The target is a DUF6883 domain-containing protein from Chromatiaceae: MRLPNANRAAIRPEKITHYLLSDDHPAGRHKARFFRACGFSKAAWKQLEAALLQHAVEHPVYEEQSTPFGVSYAIDGPLPSPDGRAPSIRAIWFLESGQNAPQFVTAYPLKARRN

The starting design is an 86-residue minibinder: NEEVEAVANLSPAARARVMRQTKRIAREVKRSLEREGIEMPEDKKEAERAVRKAILKRGLEKESPMSISVLVPTVIIFMMAEDDNQ

This is the structural model for those sequences.
């Protein structure tokens, strides 16, 4: 299964600049460390935006979770990065009921998963 | 899930009230975890366990028309969605 309407997916810019690439956000600083090590930066934040949007188009949904307000989708796959590597990440998207554009929620590196 | 569909099919006003209540619960769970120094686990089962425990400890399930099994995953996604803007 693929992310529904993946070509319409959207990311709020502050998710990238103030969360994924921010050292100051308590929930996000480990993610910021990871994405910066991959060569992403606040100054060129649109590189991470484009990479995440492409990741959502190119990879199948790993897992979905229904809620009364919409469905969340977990997408696992490699993220081509400015440093030339493609580490595996999980990206979480949410498609609100009645909407046609999945909204980006978060992303993080995949550790050695325990099934 | 019939419960998920039932809440989704409420009137627009009722659905908006449940959404606001759920957002408030998500903020309270976030504060509870922060006070205890607990980072939100990235593993789904661990995250569900942590959020379920925080909800039950504070009696927050009593403030929602959703059962705990629907409330927990909904709260998790709302917590993730609000980490960057409110």
């Amino acid at each position: 299964m693929r992310l529904p309407n993946a070509n319409r997916a959207a990311i709020r810019p502050e998710k990238i600049t103030h969360y994924l690439l921010s050292d100051d956000h308590p929930a996000g600083r480990h993610k910021a460390r990871f994405f910066r090590a991959c060569g992403f930066s606040k100054a060129a934040w649109k590189q991470l935006e484009a990479a995440l949007l492409q990741h959502a188009v190119e990879h199948p949904v790993y897992e979905e979770q229904s809620t009364p307000f919409g469905v969340s989708y977990a997408i696992d796959g490699p993220l081509p990065s400015p440093d030339g590597r493609a580490p595996s990440i999980r990206a979480i998207w949410f498609l609100e009921s009645g909407q046609n554009a999945p909204q980006f929620v978060t992303a993080y590196p995949l550790k050695a998963r325990r099934n | 899930n019939e419960e998920v569909e039932a809440v989704a099919n409420l009137s627009p006003a009722a659905r908006a009230r449940v959404m606001r209540q759920t957002k408030r619960i998500a903020r309270e769970v976030k504060r509870s975890l922060e006070r205890e120094g607990i980072e939100m686990p990235e593993d789904k089962k661990e995250a569900e366990r942590a959020v379920r425990k925080a909800i039950l400890k504070r009696g927050l399930e009593k403030e929602s028309p959703m059962s705990i099994s629907v409330l927990v995953p909904t709260v998790i996604i709302f917590m993730m969605a609000e980490d960057d803007n409110q």

The binder's first, second and fourth helices gather around a target loop bearing Pro68 and Phe69. The fourth helix continues across the target's strands, over Ser72, Phe94 and Val105, toward Tyr19 and His25. All structures and effects on binding are computed, not measured. Each mutant is compared with the parent sequence, the best design up to that point, and its substitutions are carried forward only if it improves on that design.

V4W+E42W places tryptophans at helix 1 Val4, which touches target Thr67 and Pro68, and at loop Glu42, which lies against target Tyr108. The pair is expected to hurt binding. Both rings keep the old contacts and Trp4 adds target Ser66, but binder Ala8 loses target Pro68. The added bulk may shift helix 1, although neither substitution can be blamed alone.

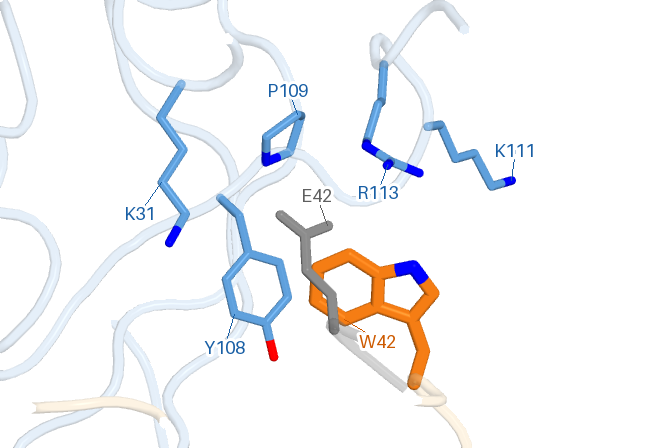
E42W near target Lys31 and Tyr108, with the old side chain in gray, the new one in orange and target residues in blue. Only one of the repeated predictions is pictured each time, with dashes for its possible hydrogen bonds; the text counts only contacts that most of the models share.

M19A+K44H+V70L alters three helices. Met19 rests on target Phe69, Lys44 forms a salt bridge with target Glu63 and a hydrogen bond with Gln65, and Val70 meets target Pro68. This mutant is expected to hurt. Ala19 and Leu70 retain their partners, whereas His44 only grazes Glu63 and binder Val4 loses Pro68. The cost could lie in altered packing as well as in the missing polar contacts.

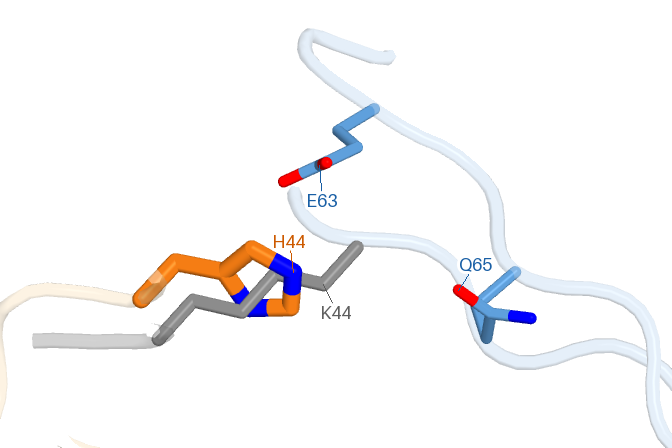
K44H opposite target Glu63 and Gln65.

In V70Y+N85D, the residues replaced are Val70, on target Pro68, and Asn85, which just brushes target Arg12. Together the substitutions are expected to hurt severely. Neither new side chain finds a stable partner, and binder Val4 and Ala8 also come off Pro68. A tyrosine is probably too large for the space beside this proline.

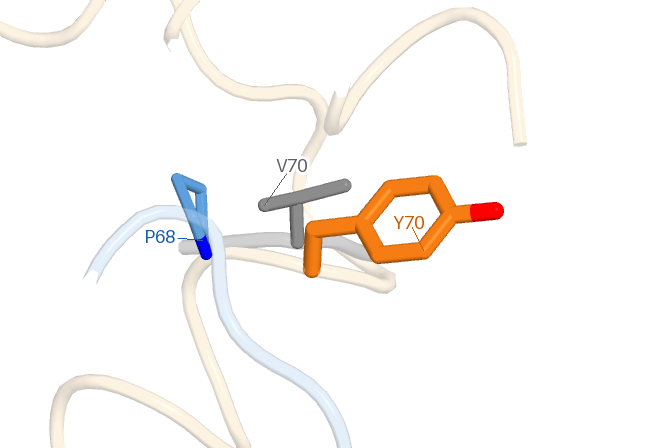
V70Y beside target Pro68.

A81M+D84A changes the end of helix 4, where Ala81 scarcely reaches target Lys15 and Val105, and the following loop, where Asp84 leans on target Tyr19. The combination is expected to help, and both substitutions enter the parent sequence. Met81 lies against target Phe94 and Val105, Ala84 touches Lys15 and Tyr19, and binder Asp83 gains target Ala27. Methionine plausibly covers a hydrophobic patch that alanine leaves open, though its share of the gain is not isolated.

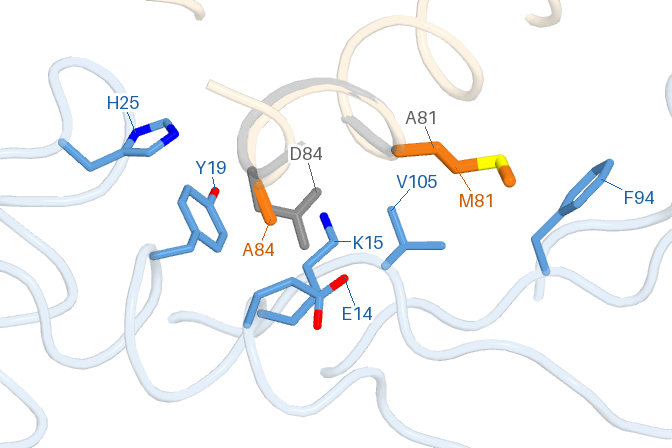
A81M and D84A among target Lys15, Tyr19, Phe94 and Val105.

M19R+K44Q+F78M replaces two neighbors of target Phe69, Met19 and Phe78, along with the lysine that binds target Glu63 and Gln65. Little net change is expected. Arg19 and Met78 both stay on Phe69, and Arg19 adds a salt bridge to target Glu96, while Gln44 makes no lasting contact. One ion pair may offset the other, or neither may be worth much.

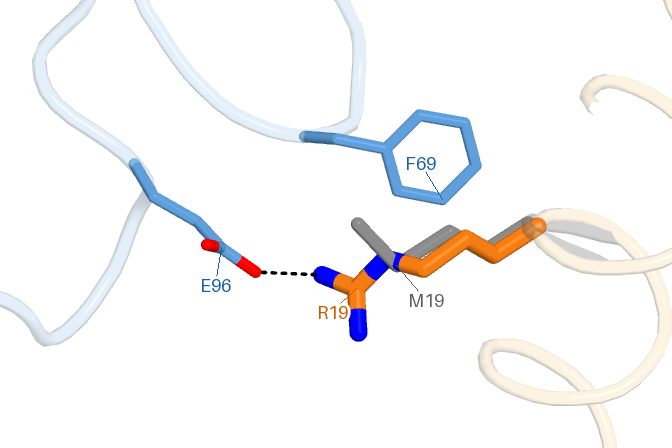
M19R with target Phe69 and Glu96.

V7Y+T74F+D83W introduces three aromatic rings. In the parent sequence, Val7 touches target Pro68, Thr74 sits on target Thr67 and Phe69, and Asp83 meets target Tyr19 and Ala27 with a backbone hydrogen bond to His25. The mutant is expected to hurt greatly. Each ring finds an additional partner, but Phe74 gives up Thr67 for target Phe94, and binder Ala8, Arg15 and Lys44 lose packing contacts. The larger side chains seem to disturb the fit around the target loop, so new contacts need not mean a better interface.

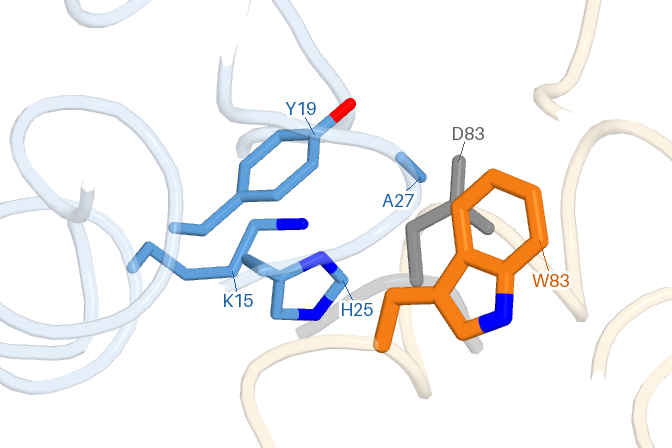
D83W beside target Tyr19, His25 and Ala27.

V4L+K44Q lengthens the valine on target Thr67 and Pro68 and removes the charge facing target Glu63. Predicted binding stays about level. Leu4 extends to target Ser66, but Gln44 disengages, binder Ala8 leaves Pro68, and binder Asn85 loses a hydrogen bond to target Arg12. With K44Q now present in two neutral mutants, the Lys44 salt bridge looks dispensable, as ion pairs exposed to water often are.

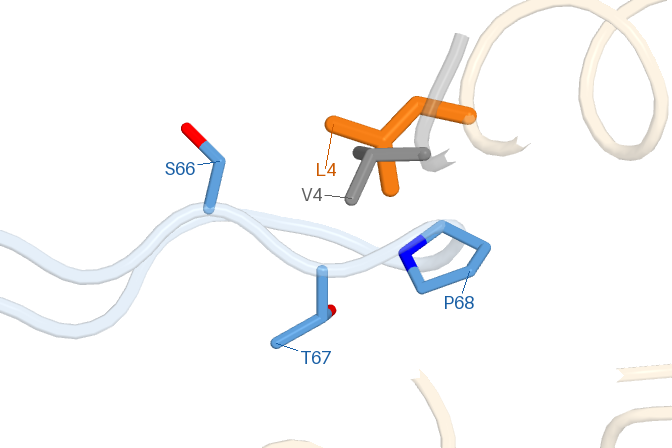
V4L along target Ser66, Thr67 and Pro68.

R15N+V70G shortens Arg15, which lies on target Phe69, and strips the side chain from Val70, next to target Pro68. These substitutions are expected to hurt. Asn15 still reaches Phe69, but Gly70 has no consistent contact, and binder Ile77 loses target Val105. Glycine removes packing surface and tends to loosen helices, either of which could contribute.

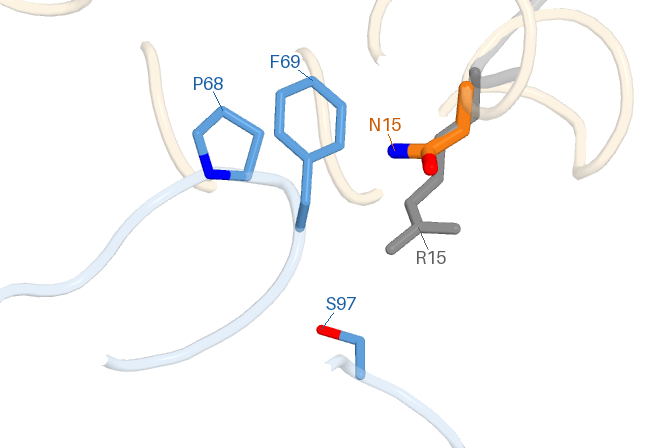
R15N near target Pro68, Phe69 and Ser97.

E39Y+K44H+V70H involves loop Glu39, which forms a salt bridge with target Arg29 and a hydrogen bond with His30, as well as Lys44 at target Glu63 and Gln65 and Val70 at target Pro68. It is expected to hurt by a wide margin. Tyr39 moves onto target Pro26 and Ala27, and neither histidine settles against the target. Losing two ion pairs and a nonpolar contact at once probably outweighs the tyrosine's new packing.

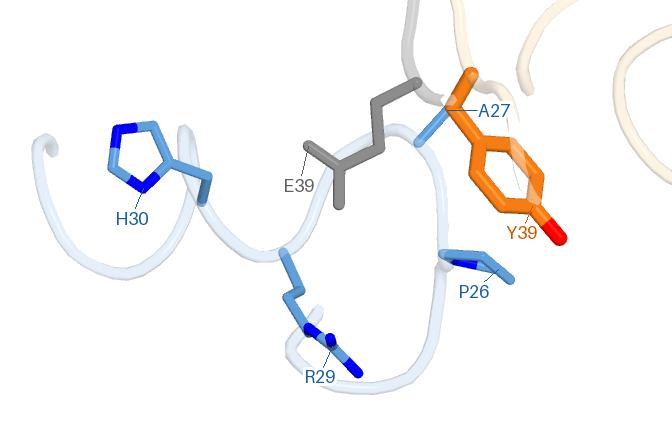
E39Y with target Pro26, Ala27, Arg29 and His30.

V7A+I77R changes Val7, on target Pro68, and Ile77, which projects from helix 4 onto target Ser72, Phe94 and Val105. The pair is expected to hurt badly. The binder can no longer be placed reliably, so there are no new contacts to interpret. Forcing a charge onto a largely hydrophobic surface is the likely cause, though trimming Val7 may add to it.

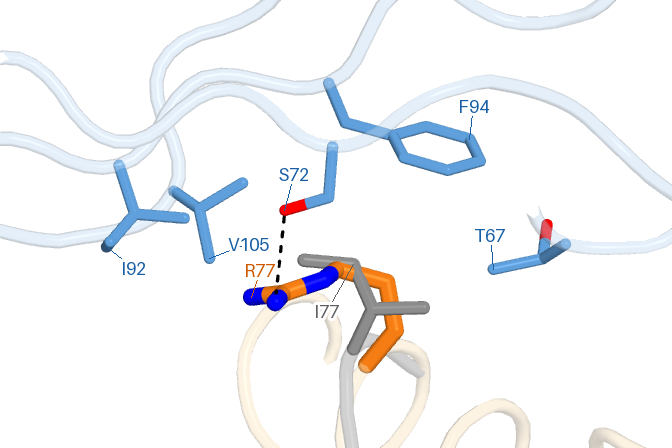
I77R facing target Ser72, Ile92, Phe94 and Val105.

V7L+T74M+M81E alters the side chains that touch target Pro68, target Thr67 and Phe69, and target Phe94 and Val105, respectively. This mutant too is expected to hurt severely, and its position on the target becomes uncertain. Glu81 would bring a carboxylate to the same hydrophobic patch, and Met74 might crowd the loop, but both explanations rest on chemistry alone.

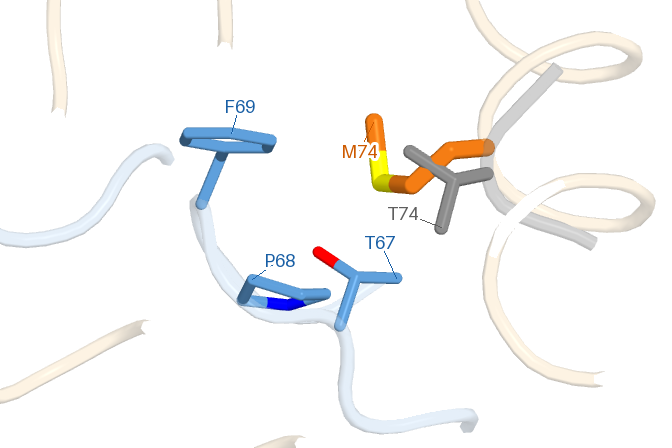
T74M beside target Thr67, Pro68 and Phe69.

V4I+M19K returns to Val4, on target Thr67 and Pro68, and Met19, on target Phe69. The substitutions are expected to help and become part of the parent sequence. Ile4 adds target Ser66 without dislodging binder Ala8, unlike the mutants with leucine or tryptophan here. Lys19 keeps Phe69 and pairs with target Glu96, a role suited to a hydrocarbon chain ending in a positive charge. Arg19 makes the same bridge in a neutral mutant, so the bridge cannot be given sole credit.

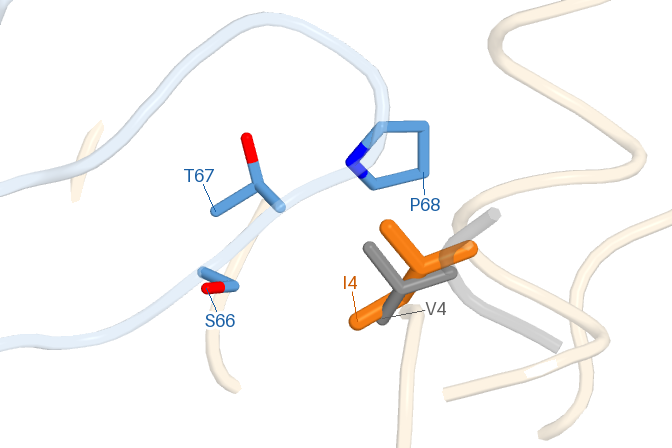
V4I along target Ser66, Thr67 and Pro68.

V18T+D43E gives a hydroxyl to position 18, where valine touches target Phe69, and lengthens Asp43, which has no regular target partner. No appreciable effect is expected. Thr18 stays on the ring, probably because threonine has nearly the shape of valine, and Glu43 remains unengaged.

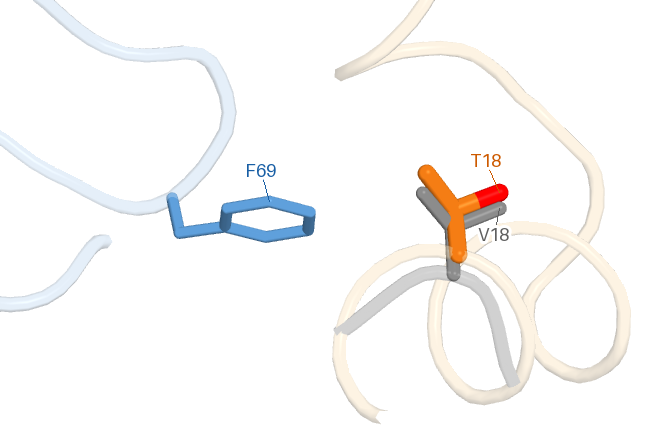
V18T against target Phe69.

D43E+D83L combines that loop substitution with replacement of Asp83, which touches target Tyr19 and Ala27 and has a backbone hydrogen bond to His25. The mutant is expected neither to help nor to hurt. Glu43 again finds no partner, while Leu83 preserves all three contacts, suggesting that they do not require a carboxylate.

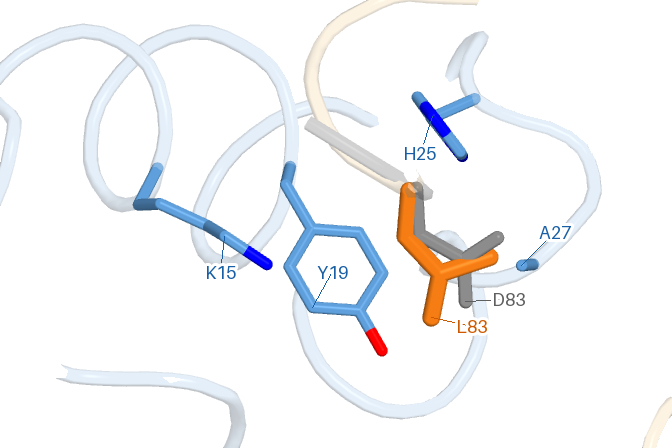
D83L with target Tyr19, His25 and Ala27.

In A8K+K19S+A84Y, the outgoing residues are Ala8 on target Pro68, Lys19 on target Phe69 and Glu96, and Ala84 on target Lys15 and Tyr19. The set is expected to hurt. All three positions keep their packing partners, but Ser19 cannot form the salt bridge, and binder Asp83 slips from target Tyr19 and Ala27. The lost charge and crowding by Tyr84 are both plausible causes.

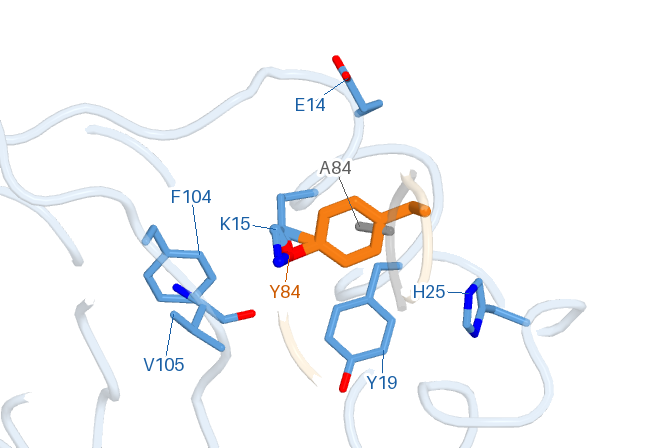
A84Y near target Glu14, Lys15 and Tyr19.

D83S+A84H changes adjacent residues, Asp83 at target Tyr19, His25 and Ala27, and Ala84 at target Lys15 and Tyr19. Binding is expected to remain much the same. Ser83 retains only the backbone bond to His25. His84 lies against target Arg12, Glu14 and Lys15 and hydrogen bonds to Arg12, while binder Asn85 loses its own bond to that arginine. The gains and losses appear to balance.

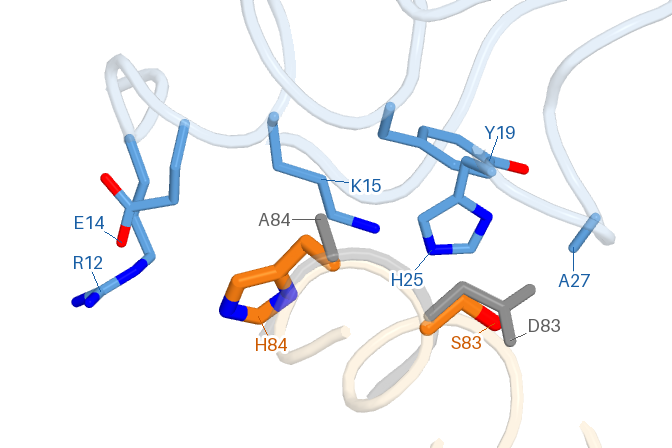
D83S and A84H among target Arg12, Glu14, Lys15, Tyr19 and His25.

E42D+M80K+D83L replaces Glu42, against target Tyr108; Met80, which has a backbone hydrogen bond to target Lys15; and Asp83, at target Tyr19, His25 and Ala27. The mutant is expected to help, and all three substitutions are retained. Asp42 stays on Tyr108, adding a backbone hydrogen bond to it and a salt bridge with target Lys31. Lys80 keeps the bond to Lys15, and binder Met81 gains one too. Leu83 holds Tyr19 and His25 but not Ala27. Since D83L is neutral alongside D43E, the benefit more likely comes from position 42, position 80 or the combination.

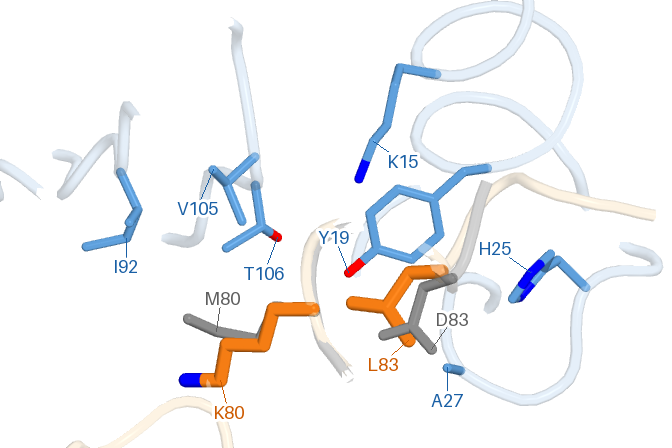
M80K and D83L near target Lys15, Tyr19, His25 and Ile92.

This mutant is the best design overall. It carries V4I+M19K+E42D+M80K+A81M+D83L+A84 in the form of seven substitutions from the start, the last being D84A. Its interface is confidently modelled, and it is predicted to bind far better than the starting design.

Its sequence is: NEEIEAVANLSPAARARVKRQTKRIAREVKRSLEREGIEMPDDKKEAERAVRKAILKRGLEKESPMSISVLVPTVIIFMKMELANQ

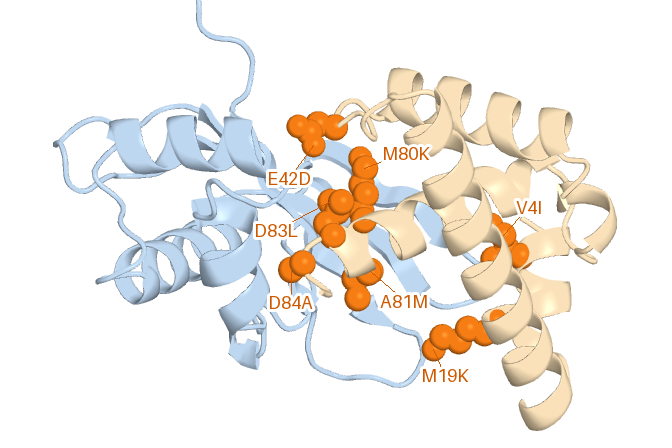
The final complex, with the target in pale blue, the binder in pale orange and side chains that differ from the start as orange spheres.

The predictions favor a binder that fits closely around target Pro68 and Phe69 and covers Phe94 and Val105 with nonpolar side chains. Binder Ile4, Val7, Ala8, Met66 and Val70 surround the proline, while Arg15, Val18, Lys19, Thr74 and Phe78 surround Phe69. Compact, branched residues appear to suit positions 70 and 74: every mutant that alters either is expected to hurt, though each carries other substitutions too. Over the target's strands, the favored binder residues are Ile77 and Met81.

Around this core, the predictions favor binder Lys19 opposite target Glu96, binder Asp42 by target Lys31 and Tyr108, and backbone hydrogen bonds from the end of helix 4 to target Lys15 and His25. Binder positions 18, 43, 44 and 83 tolerate some variation, and position 80 accepts lysine. The features to avoid, judging from the mutants that fare worst, are charges at 77 or 81, bulky side chains at 70 or 74, and the loss of several established contacts at once.